The target is phosphotransacetylase from Propionibacteriales.

Target sequence: MRGDPLCPRCHGKLRSPSVWEASWTCPVHGRVEPLWPFAQPSTEFITWLADEIQLPAWLPWPLPHGWVLTGAGYAGRDPKSARASVVACSGPNPLGGAGELMLVAEDMGVGVGAGYAALPGPDPGESIGRGGPQAKVEAAGRLTPLWVVPGPDDRAIYVGEAEGHWLWLVFYPETAGALLLDLLQLADMRGLGHEIELLPYGALTPRMYEP

Starting minibinder sequence: GRLRRFDDLDDDDEDEFGLIAFLARQLLRAAKRLIKDDDDSDDVEEQAEEQIEKMEEILKRRYGDDEEMLEAVEEYFEEIREELRELMKERRRR

Predicted structure:
């Protein structure tokens, strides 16, 4: 049993589908893809998720020194029809203290990333993809530009496009974004194969339950 | 709705300095918030200065062989330190 899903945009409770309404619904945001609670990650869970989802699930690979996975999940009725994936990790902040990183891959209209950025809609603004990017990562070997999205002041938020989906990176605190000073390499979880057995795990992130 | 792929990113000296400048401004904003939220602690001012020093150190190590970039980094971080210094003066004046 997966537990009760949450609104991807506000993490609020959802109404279940019924005979009269086939979609999960948020009282504030209307019809949404259900975002399921993060499972405590394990080799078995990550292998299962990687086998089932039909969109990328990005993580830093190799992980920065001292970093571990602290969650993974998806938004959608089931993993094969998921329209978003979410991966959480944490470790040493390059500028001191601890850091956290959330990685979201999602279709337009889902709104997981927009929720972390507290945007009025489910997608980033029109400026994304125009003008010079503020950062870059290497996603599955491809240099991938990122643009900053304004949001709550306890985090730094970047968005770009990889493999036809929004790619969001959300850093807590914003100084953890210093990881981007070195070219951060992202791998798609679906392509890790036996390297999934090498993934280190930490305590489950609370970031799904708090915006 | 799937997104269309964006064009590949071309490396450019202008783009690279823009990234550095933006990340440095994020650091300054974080430092300003730390200082604003804690009225009395000298530890907050030391933390902000230490974070600036660590970031500058990372950048100097990354661009150690590029004299033009090193000068730009040092000049830009002098500006950042001046802004932080003014913020600290305003805090103490309160």

All structures and effects described here come from computational predictions of the interface, not from measurements.

Bearing the A30M mutation, the binder is predicted to bind less strongly than its parent, the best design so far. In helix 1, A30 rests against target E174, whereas methionine meets target T175. The longer side chain may fit this spot less well.

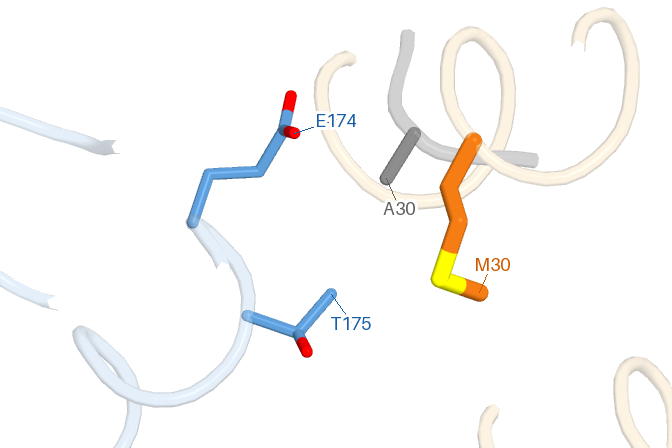
A30M beside target E174 and T175, with the old side chain gray, the new one orange and target residues blue. In every panel, a dashed line is a polar contact in that particular model; the text counts only contacts that most of the models share.

With A30K, predicted binding also deteriorates. Lysine still touches target E174 but forms no salt bridge, and binder L3 loses a backbone hydrogen bond to target G164. Both mutants suggest that position 30 favors a small residue, and alanine stays.

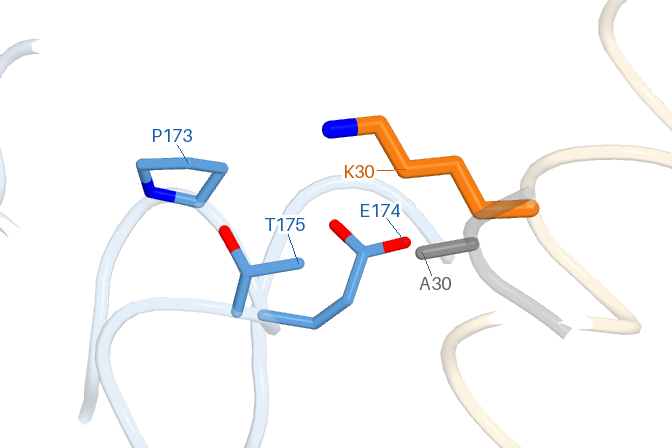
A30K near target P173, E174 and T175.

Mutant R2A is computed to lower affinity. In the binder's N-terminal loop, R2 lies against target H165. With alanine, the binder cannot be placed reliably, so arginine may help anchor the loop.

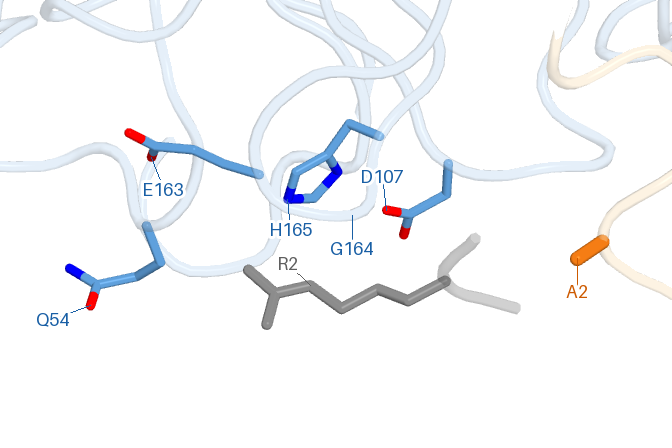
R2A, laid onto the parent's pose, near target E163, G164 and H165.

According to the prediction, the F6Y/L28I mutant binds better, and it becomes the parent. The pose shifts: binder F6 sat among target residues including I128, W147 and W166, while tyrosine lies against target L143 and P145 and hydrogen-bonds to K136. Binder L3 takes over the contacts with target W147 and G160. Tyrosine's ring and hydroxyl plausibly suit its new, partly polar site. I28, in helix 1, makes no steady target contact, but neither mutation is tested alone.

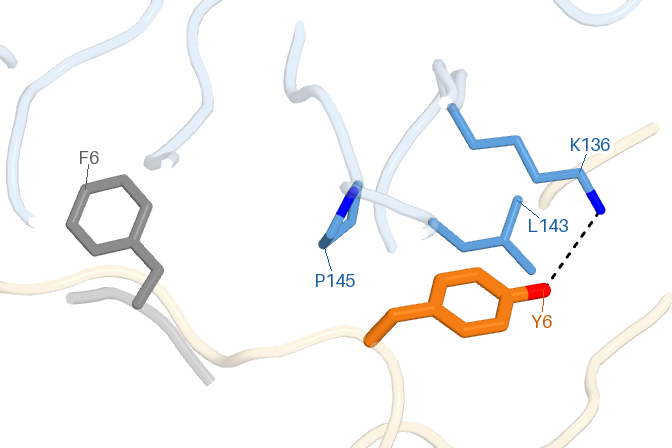
F6Y, with the old binder laid onto the new pose, beside target K136, L143 and P145.

Carrying R62K, the binder forms a stronger predicted interaction, and the mutation is kept. Both residues hydrogen-bond from helix 2 to the backbone of target L181. The gains appear elsewhere: binder R29 adds a salt bridge to target E174 and a hydrogen bond to the target R155 backbone, while binder R33 reaches target D154. Lysine may let the helices settle more favorably.

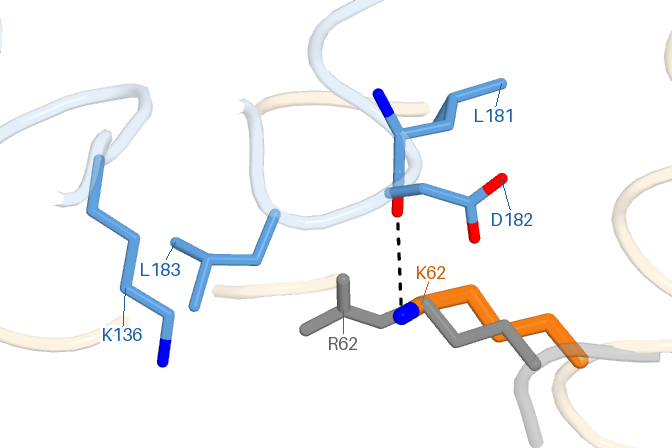
R62K near target K136, L181 and D182.

With Q51F and K62Y together, the binder is expected to bind far less strongly. In the parent's helix 2, Q51 touches target L95 and K62 bonds to the target L181 backbone. The mutant has no dependable pose. Two aromatic rings may be too bulky here, though either could be responsible.

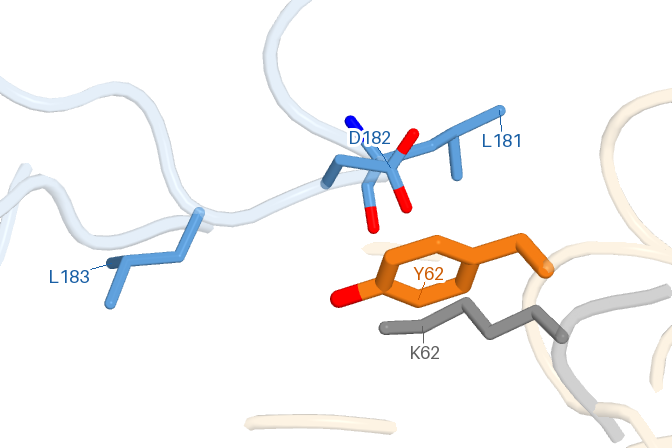
K62Y, laid onto the parent's pose, near target L181, D182 and L183.

For R4N with Q26Y, modelled binding falls below the parent's. Binder R4 hydrogen-bonds to the backbone of target G129 and G131, whereas the shorter asparagine only grazes target P145 and W147. In helix 1, tyrosine keeps glutamine's contact with target E174 and adds A156. The lost hydrogen bonds may outweigh that extra packing.

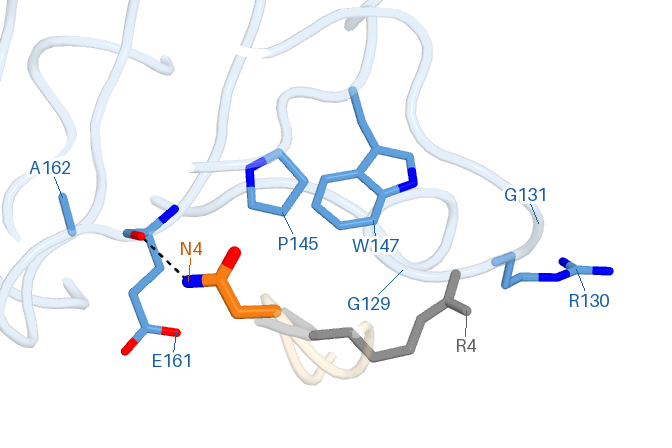
R4N near target G129, G131, P145 and W147.

Mutant L3V/Q51R is predicted to roughly preserve affinity, and the parent stays. Binder L3 lies against target W147, W166 and the V159–E161 stretch, while valine has no lasting contact. Arginine at binder position 51 touches target L95 as glutamine did. The contacts do not explain why the pair costs so little.

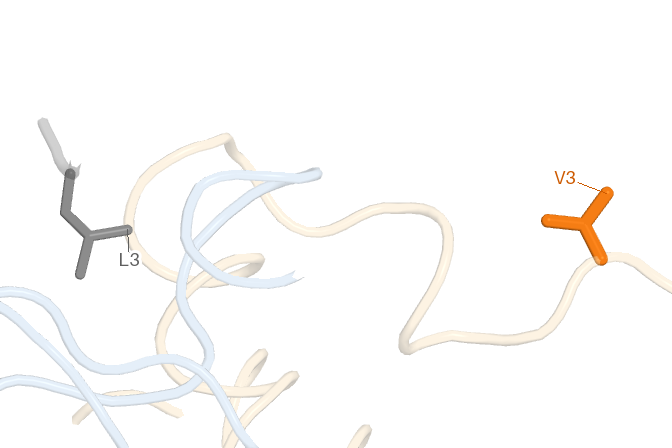
L3V, with the old binder laid onto the new pose and no target residue close enough to draw.

By the prediction, the R33F/K62R mutant binds far worse than the parent, and no reliable pose emerges. In helix 1, R33 forms a salt bridge with target E174 and a hydrogen bond to the target D153 backbone. A phenyl ring can supply neither, so it probably suits this acidic patch poorly. However, K62R also undoes an earlier gain.

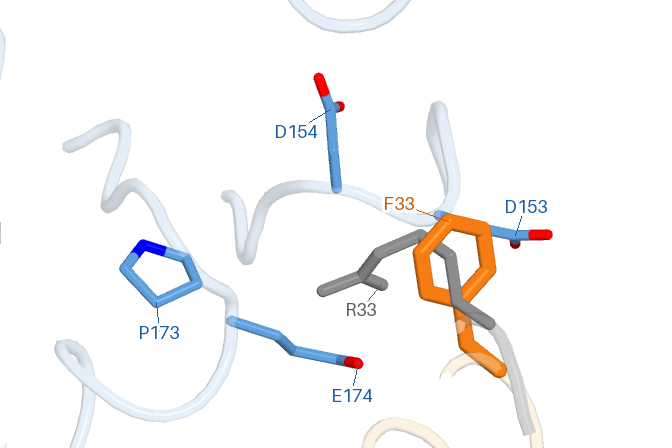
R33F near target D153, D154 and E174.

Carrying L9H and R33Q, the binder forms a much weaker modelled interaction. Loop residue L9 rests on target P133 and P145, contacts that histidine does not sustain. Glutamine at binder position 33 merely brushes target D153, and the salt bridge is gone. Losing either the nonpolar packing or the positive charge could account for the drop.

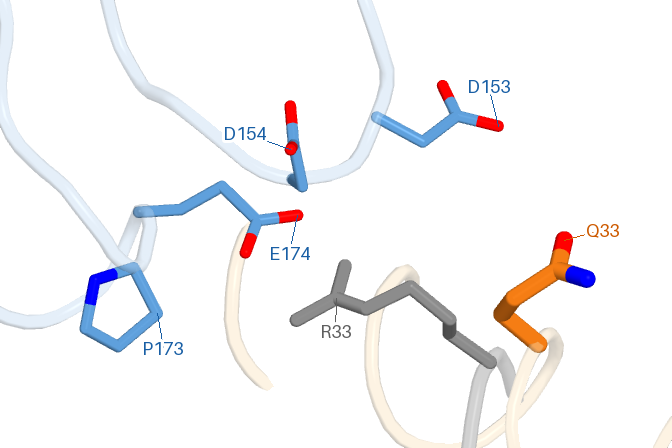
R33Q near target D153, D154 and E174.

Bearing L19D and F22W in helix 1, the binder is predicted to bind far less strongly. L19 nestles against target A135, L180 and L181, whereas aspartate only skims P133 and Q134. Tryptophan keeps F22's contact with target V148 and adds Q134 and Y158, but binder L23 and Q26 lose contacts. A charge facing a hydrophobic patch is a likely cause, although tryptophan's bulk may contribute.

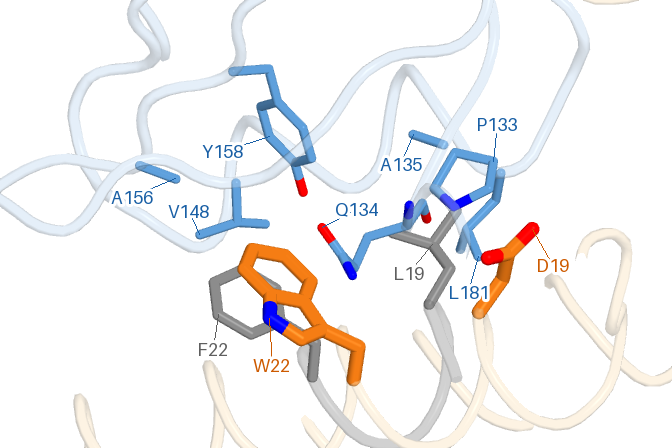
F22W and L19D near target Q134, A135, V148, Y158 and L181.

With I58V, computed binding deteriorates versus the parent. In helix 2, I58 lightly touches target P94, L95 and L181, and valine, one carbon smaller, reaches only L181. Binder R29 also loses its hydrogen bond to target R155. Even glancing contacts may help seat the binder.

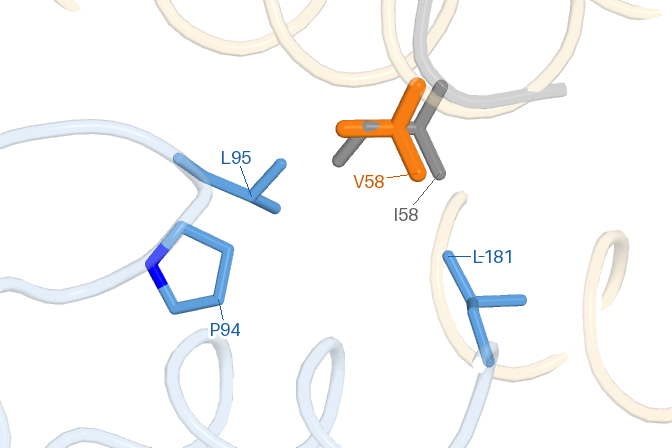
I58V beside target P94, L95 and L181.

Mutant L19F/K54R is predicted to enhance affinity, and both mutations are carried forward. Phenylalanine retains leucine's contacts with target A135, L180 and L181 and adds Q134 and Y158. In helix 2, arginine keeps lysine's contact with target L95 and extends to G96. The ring plausibly fills the hydrophobic patch more fully, but the credit cannot be divided.

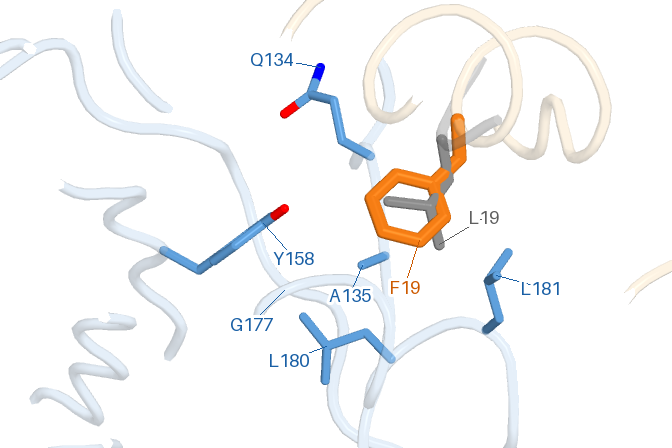
L19F among target Q134, A135, Y158, L180 and L181.

According to the prediction, the R5L mutant binds far worse than the parent. Binder R5 sits near target R142, so removing its charge might seem helpful. Yet leucine finds no stable contact, and binder R2 loses its hydrogen bonds to target P124 and E161 and its packing against W166. R5 may help maintain the loop's shape.

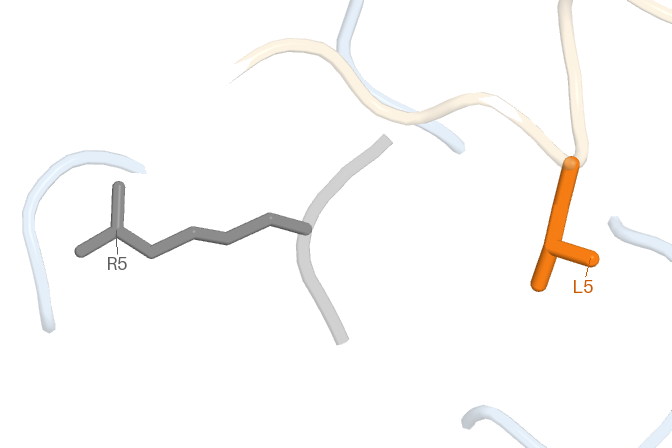
R5L, with the old binder laid onto the new pose and no target residue near enough to show.

Carrying F22I and E78K, the binder forms a weaker predicted interaction than the parent. Isoleucine keeps F22's contact with target V148 and adds Q134, while position 78, in helix 3, has no steady target contact before or after. These contacts do not explain the loss, and either mutation could cause it.

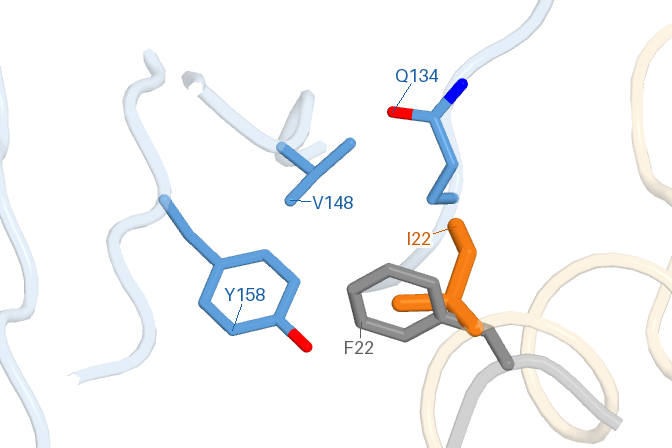
F22I near target Q134, V148 and Y158.

The best design overall carries F6Y, L19F, L28I, K54R and R62K, and is predicted to bind far better than the starting binder, with a confidently modelled interface.

Final sequence: GRLRRYDDLDDDDEDEFGFIAFLARQLIRAAKRLIKDDDDSDDVEEQAEEQIERMEEILKRKYGDDEEMLEAVEEYFEEIREELRELMKERRRR

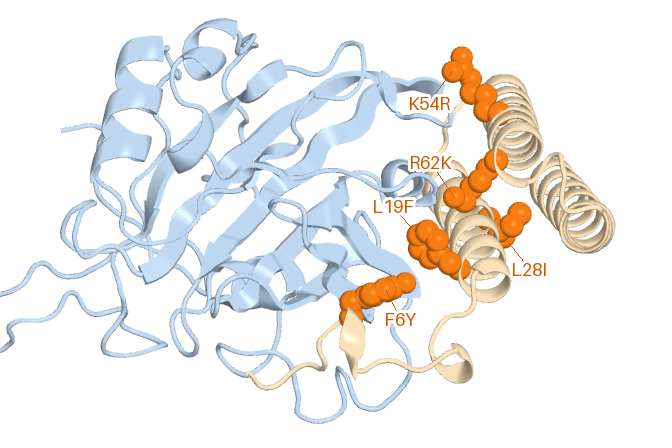
The final complex, with the target pale blue, the binder pale orange and side chains that differ from the start as orange spheres.

Against this target, the predictions favor a hydrophobic center on helix 1, where binder F19, F22 and L23 cover target A135, V148, Y158, L180 and L181. Further along, they favor arginines at 29 and 33 facing acidic target D153 and E174, with a small residue at 30. Helix 2 does best with R54 and M55 against target L95, I58 and L59 against target L181, and lysine at 62 bonding to that residue's backbone. In the binder's N-terminal loop, the favored set is arginine at 2, 4 and 5, tyrosine at 6 and leucine at 9, while position 3 appears more tolerant.

Single mutations argue against long side chains at 30, a smaller one at 58, and nonpolar replacements for R2 or R5. Paired mutations suggest, less certainly, avoiding an acid at 19, a neutral residue at 33, replacements for F22, and aromatic rings at 51 and 62.